Side-chain substitutions in a nanobody against a DUF732 domain

A protein surface that mixes aromatic rings with polar and charged groups poses a double problem: a binder must cover the rings closely while replacing the hydrogen bonds that buried polar groups lose to water. The target here was a DUF732 domain-containing protein from Pseudonocardiaceae, possibly one domain of it, and the binder was a 126-residue nanobody. All structures were computed, and changes in binding came from a model's assessment of those predicted interfaces, not from measurement.

Target sequence: MSTTTRRLLSACVLASTLFPLVGAPAMADTVTGVYHGSGYSDWGFAIHYARAQAGQRAAADGFAYEDCVETETVIRMFEAHVTWECTRET

Starting nanobody: QVQLVESGGGLVQAGGSLRLSCAASGRTSDVNLMGWFRQAPGKEREIVGAIIWGTGTTYYADSVRGRVTISRDYAQNTVYLQMNSLKPEDTAVYYCAALRETLDDYGYVRSKDVYWGQGTQVTVSS

The two are predicted to dock like this:
Amino acid sequence: MSTTTRRLLSACVLASTLFPLVGAPAMADTVTGVYHGSGYSDWGFAIHYARAQAGQRAAADGFAYEDCVETETVIRMFEAHVTWECTRET
Amino acid sequence: QVQLVESGGGLVQAGGSLRLSCAASGRTSDVNLMGWFRQAPGKEREIVGAIIWGTGTTYYADSVRGRVTISRDYAQNTVYLQMNSLKPEDTAVYYCAALRETLDDYGYVRSKDVYWGQGTQVTVSS
Repeated sequence: MSTTTRRLLSACVLASTLFPLVGAPAMADTVTGVYHGSGYSDWGFAIHYARAQAGQRAAADGFAYEDCVETETVIRMFEAHVTWECTRET
Repeated sequence: QVQLVESGGGLVQAGGSLRLSCAASGRTSDVNLMGWFRQAPGKEREIVGAIIWGTGTTYYADSVRGRVTISRDYAQNTVYLQMNSLKPEDTAVYYCAALRETLDDYGYVRSKDVYWGQGTQVTVSS
């Protein structure tokens, strides 16, 4: 019904004291994913390609850009590699 | 099947500025990157900078970073290279290039075709 049940995690201390029954169905499942992207470019765009690949893979599993954080970035010569960690609620 | 025509080259004093233009024609719908390269006498051709056509994201070589800007005009299929604070070592033939990339099912670049212009001479006098 309402997606507001997903946000009761931030109020779990207060909910346990005020609205215990309201808090019980509020737990939302989360989905996490880890996505690697690699890019190669002798034109200087390796990092952009690496990020595009990680984002494409994350999007294929239903993650939006704002669900993801870049946790690793490696740039070597004309190549780059990134790792994204993504989390969303179902 | 992409034709590129550079213009705007010439003689300029050190410290001066110059804007190069590159007009693309022909089968341009597949072009996804455009760039500028240069070749000084006796040296290998080197990248100056490039632009992703669809997003406007740019890259500049370290030797020119902070002194050049690449921009695009969608309506005219044209890319520009604005060069400021020119030095005698910037003397070279400047080439426009266009790149068509083919992606595989996973989003990796599988192949690319590169098209080159004829070049335009830039000479920076001291």

Nanobody residues were numbered sequentially, not by an antibody scheme. All substitutions were in the nanobody, and each mutant was built on and compared with the baseline, the best design so far. The first baseline was the starting sequence, which could not be placed on the target with confidence.

The mutant combining M34I in CDR1 with L99F and Y108N in CDR3 was predicted to impair binding. It added an aromatic ring at one CDR3 position and removed one at another, but neither it nor the baseline docked reliably, so contacts offered no explanation.

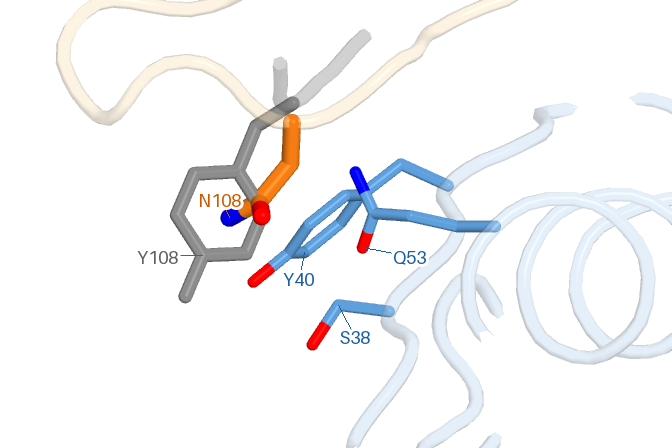
Y108N near target Ser38, Tyr40 and Gln53, with the old binder laid onto the new pose; in close-ups the old side chain is gray, the new one orange and target residues blue. The close-ups each come from a single predicted structure, whose polar contacts are dashed; some don't hold up in repeat predictions, and the text doesn't count them.

S111E and K112E, neighbors in CDR3, gave a predicted loss. They made the loop considerably more negative, and the binding mode stayed uncertain.

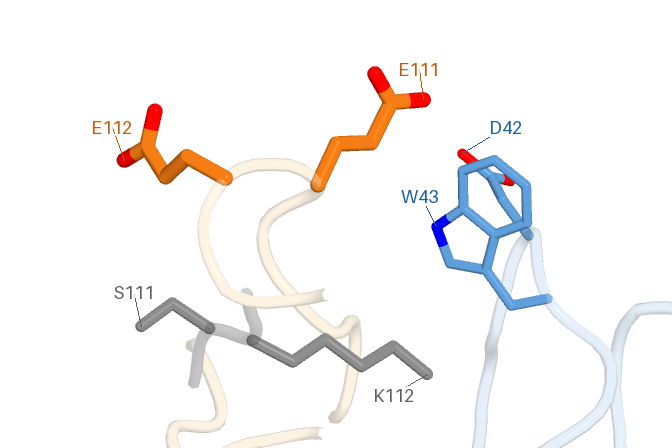
S111E and K112E near target Asp42 and Trp43, with the old binder superimposed.

L99P with Y106D, both in CDR3, ranked lower. Proline restricts the backbone and aspartate replaces a broad ring with a small charge, but no dependable complex showed whether either mattered.

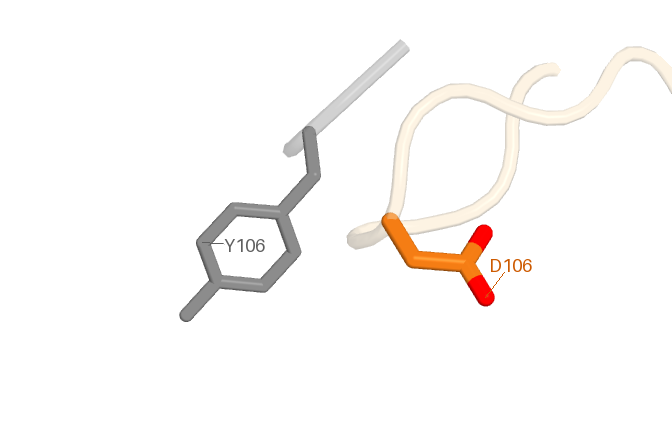
Y106D, with the old binder superimposed and no target residue close enough to draw.

T57I in CDR2 with E101I in CDR3 left the ranking about the same. Exchanging these two polar side chains for hydrophobic ones did not settle the pose, and the baseline was kept.

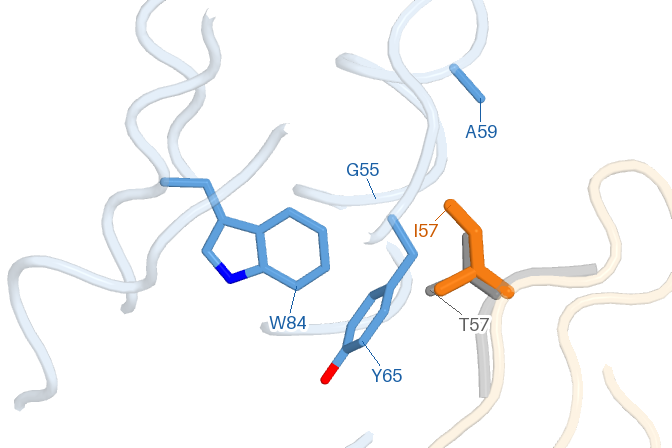
T57I near target Gly55, Ala59, Tyr65 and Trp84, with the old binder superimposed.

For G35L in CDR1 with L99V in CDR3, the result was a predicted loss. The first added bulk where there had been no side chain and the second shortened a leucine; the interface remained undefined.

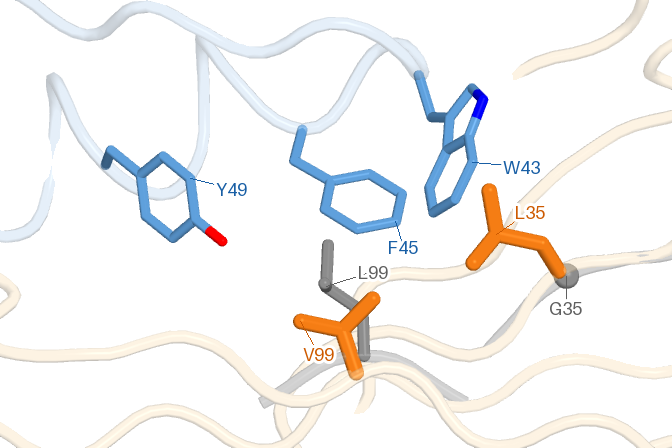
G35L and L99V near target Trp43, Phe45 and Tyr49, with the old binder superimposed.

A50Y in CDR2 and G107Y in CDR3 were together predicted to impair binding. Two very small residues became large aromatics, though crowding could not be established without a trustworthy pose.

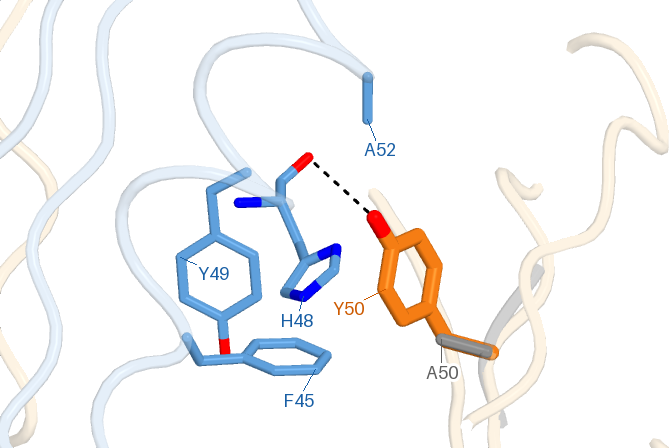
A50Y near target Phe45, His48, Tyr49 and Ala52, with the old binder superimposed.

The CDR2 mutant A50T, I52V and Y59L ranked lower. It added a hydroxyl, trimmed an aliphatic side chain and removed a ring, and its placement stayed doubtful.

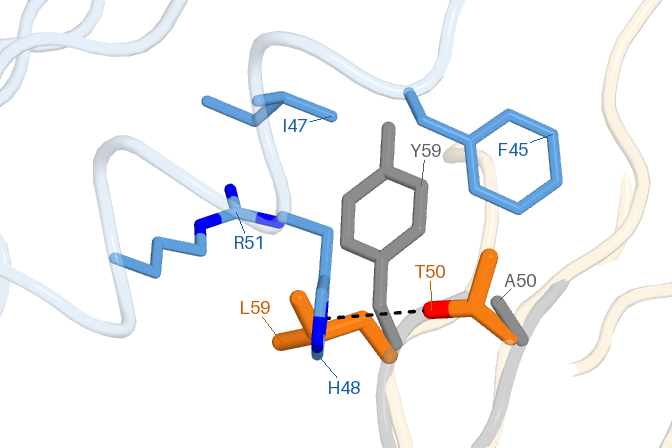
A50T and Y59L near target Phe45, Ile47, His48 and Arg51, with the old binder superimposed.

I51V with Y59F, also in CDR2, produced a predicted loss. These conservative substitutions removed only a methyl and a hydroxyl group, and no reliable contacts accounted for the result.

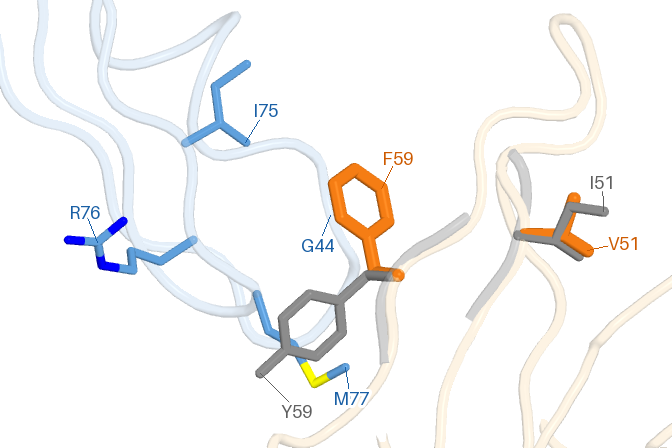
I51V and Y59F near target Gly44, Ile75, Arg76 and Met77, with the old binder superimposed.

Y59K in CDR2 with E101L in CDR3 ranked below the baseline. The pair made the nanobody more positive without resolving where it sat.

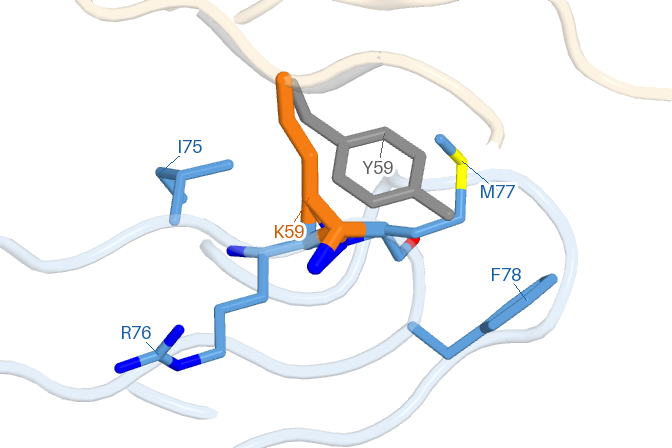
Y59K near target Ile75, Arg76, Met77 and Phe78, with the old binder superimposed.

T57I in CDR2 with L99A in CDR3 gave a large predicted gain and became the baseline. A defined interface appeared, with nanobody Ile57 against Phe45 and His48 on a target helix, and nanobody Ala99 against Trp43 in the preceding target loop. Isoleucine offers a nonpolar surface suited to ring faces, while alanine may have left room for the indole that leucine denied. Since T57I had made little difference alongside E101I, the smaller residue at 99 was plausibly important, although it was not tested alone.

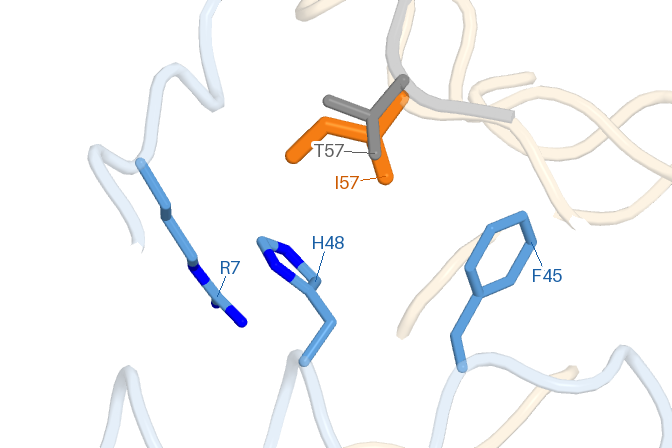
T57I near target Arg7, Phe45 and His48, with the old binder superimposed.

V31Q in CDR1 with Y59L in CDR2 was predicted to impair binding severely, and the pose became uncertain again. Nanobody Val31 had made no consistent contact, whereas Tyr59 had rested on target Gly44 and Phe45. A flat ring can lie close over glycine, so its removal was the likelier cause, though V31Q could not be excluded.

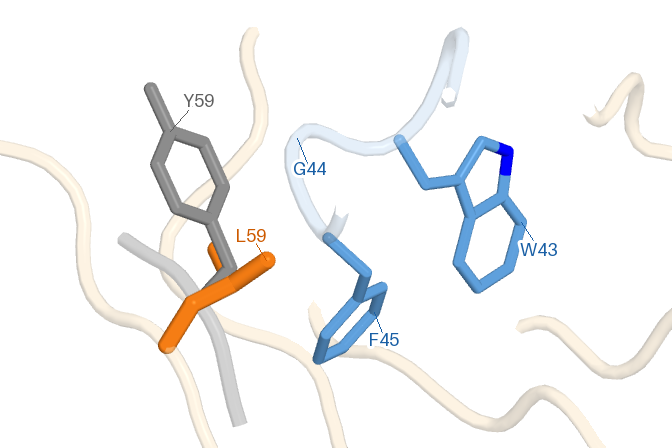
Y59L near target Trp43, Gly44 and Phe45.

W53L and I57T in CDR2, with A99P in CDR3, ranked far lower. The defined interface disappeared. Nanobody Trp53 had not held a stable contact, but the other substitutions replaced Ile57, which had covered target Phe45 and His48, and Ala99, which had met target Trp43. Lost nonpolar packing or a constrained CDR3 backbone could each have contributed.

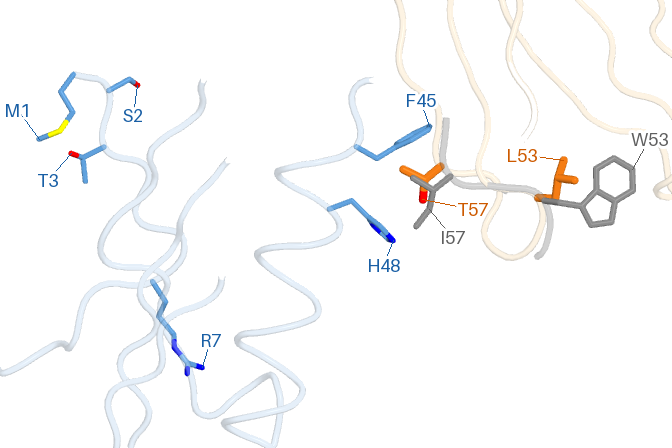
W53L and I57T near target Arg7, Phe45, His48 and the N-terminal residues.

I52E in CDR2, with L103T and S111E in CDR3, was predicted to improve binding, and all three were carried forward. Nanobody Ser111 had touched and hydrogen-bonded to target Trp43; the longer Glu111 lay against target Ser41, Trp43 and Tyr49 and hydrogen-bonded to Ser41 and Tyr49, whose hydroxyls suit a carboxylate. At nanobody position 52, packing on target Phe45 gave way to packing and a hydrogen bond with His48. Nanobody Thr103 only grazed target Gln53, where leucine had made no lasting contact.

The pose also shifted. Nanobody Tyr59 reached target Trp43, Tyr108 met target Gly39, and the Gly107 backbone hydrogen-bonded to target Gln53, while nanobody Ile57 left target Phe45 and Glu101 lost its hydrogen bond to target Tyr49. No single substitution could be credited, and S111E had earlier ranked lower when paired with K112E on the starting sequence.

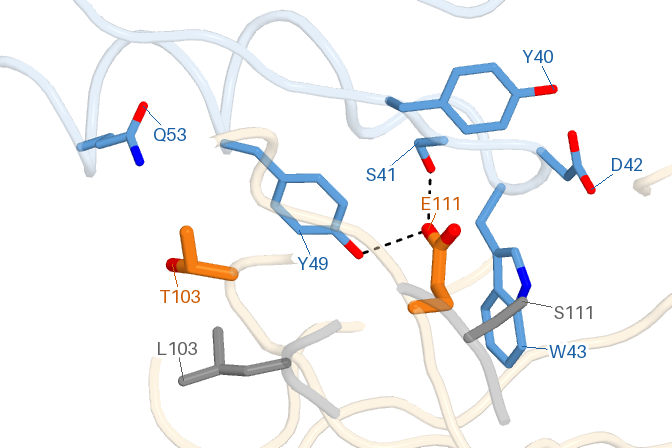
S111E and L103T near target Tyr40, Ser41, Asp42, Trp43, Tyr49 and Gln53.

A98D with E111K, both in CDR3, caused a large predicted loss. Nanobody Lys111 formed a salt bridge with target Asp42 and still touched Trp43, but gave up the bonds to Ser41 and Tyr49. Nanobody Glu52 lost target His48 and the Gly107 backbone lost target Gln53, although Glu101 regained its bond to Tyr49. The salt bridge apparently did not compensate. Nanobody Asp98 brushed target Trp43 as lightly as alanine had, but its charge may have carried a separate cost.

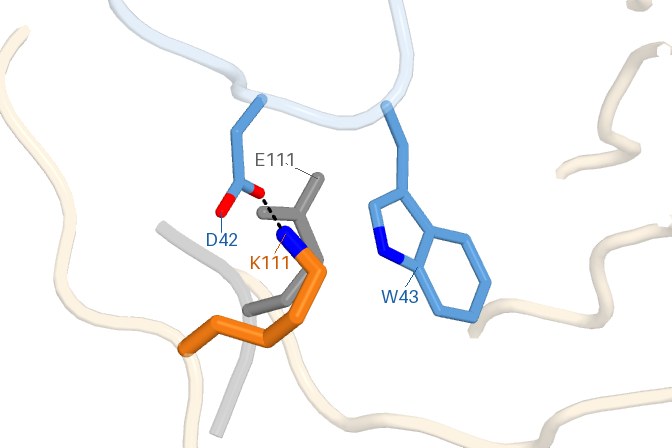
E111K near target Asp42 and Trp43, with the old binder superimposed.

L33P in CDR1 with E101I in CDR3 ranked higher and became the baseline. Both positions kept their partners: nanobody Pro33 lay against target Trp43 and Phe45, and Ile101 against target Tyr49. Proline's compact ring fits aromatic faces well, and isoleucine probably covered the tyrosine without the cost of burying a charge. Nanobody Val114 gained contact with target Trp43, and Glu52 reached target Phe45 while losing its hydrogen bond to His48. E101I had brought no predicted gain with T57I on the starting sequence, so any benefit may have required an established pose.

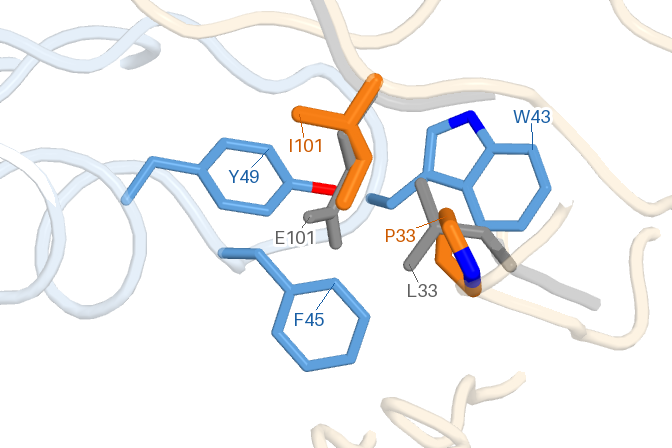
L33P and E101I near target Trp43, Phe45 and Tyr49.

T55L in CDR2 with G107L in CDR3 was predicted to impair binding. Nanobody position 55 lost its marginal contact with target His48. At nanobody position 107, glycine's backbone hydrogen bond to target Gln53 vanished, and leucine merely skimmed Ser38. The loop may have needed glycine's conformational freedom to make that bond.

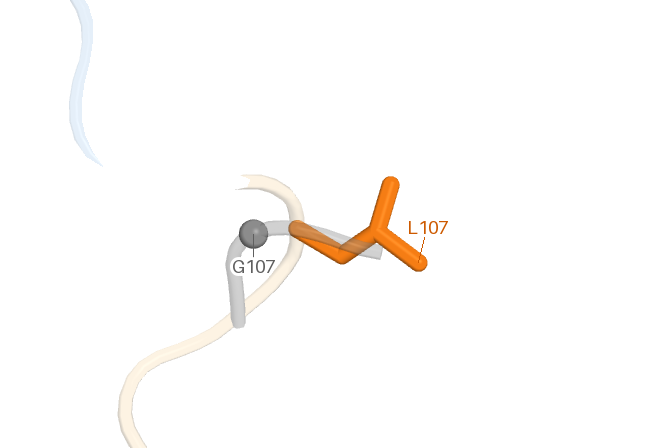
G107L, with no target residue close enough to draw.

The best design carried L33P, I52E, T57I, L99A, E101I, L103T and S111E. It ranked far higher than the start and had a confidently predicted interface.

Final nanobody: QVQLVESGGGLVQAGGSLRLSCAASGRTSDVNPMGWFRQAPGKEREIVGAIEWGTGITYYADSVRGRVTISRDYAQNTVYLQMNSLKPEDTAVYYCAAARITTDDYGYVREKDVYWGQGTQVTVSS

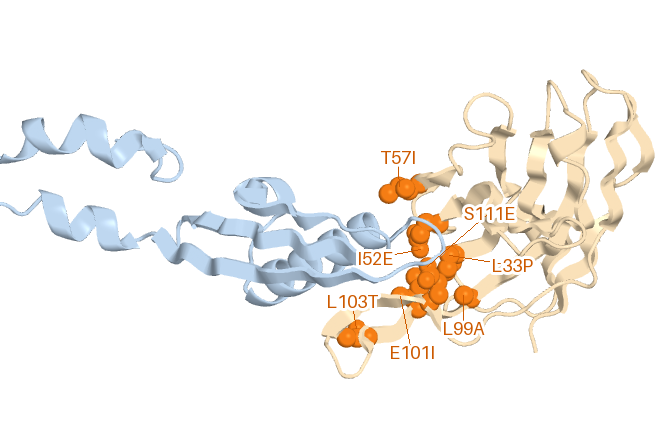
The final complex, with the target pale blue, the nanobody pale orange and side chains that differ from the start as orange spheres.

The predictions favored enclosing target Trp43 with nanobody Pro33, framework Phe37 and Ile47, Tyr59, Ala97, Ala99, Glu111 and Val114, with a small side chain at 99 and tyrosine at 59. On the target helix they favored mostly compact nonpolar residues: nanobody Pro33 and Ala50 on Phe45, Ile57 on His48 and Ile101 on Tyr49, with Glu52 packing across Phe45 and His48.

CDR3 supplied the polar contacts. Nanobody Val109 paired backbone to backbone with target strand residues Ser38 and Tyr40, and Arg110 lay on Tyr40. Nanobody Tyr108 covered target Ser38 to Tyr40, Glu79 and His81, hydrogen-bonding to Glu79. The favored design also had glycine at 107 for the backbone bond to target Gln53, and glutamate at 111 for the target Ser41 and Tyr49 hydroxyls. With the caveat that every substitution was tested in combination, the predictions argued against bulk at nanobody positions 99 and 107, proline at 99, replacing Tyr59, and pairing Asp98 with Lys111, even though that lysine reached target Asp42.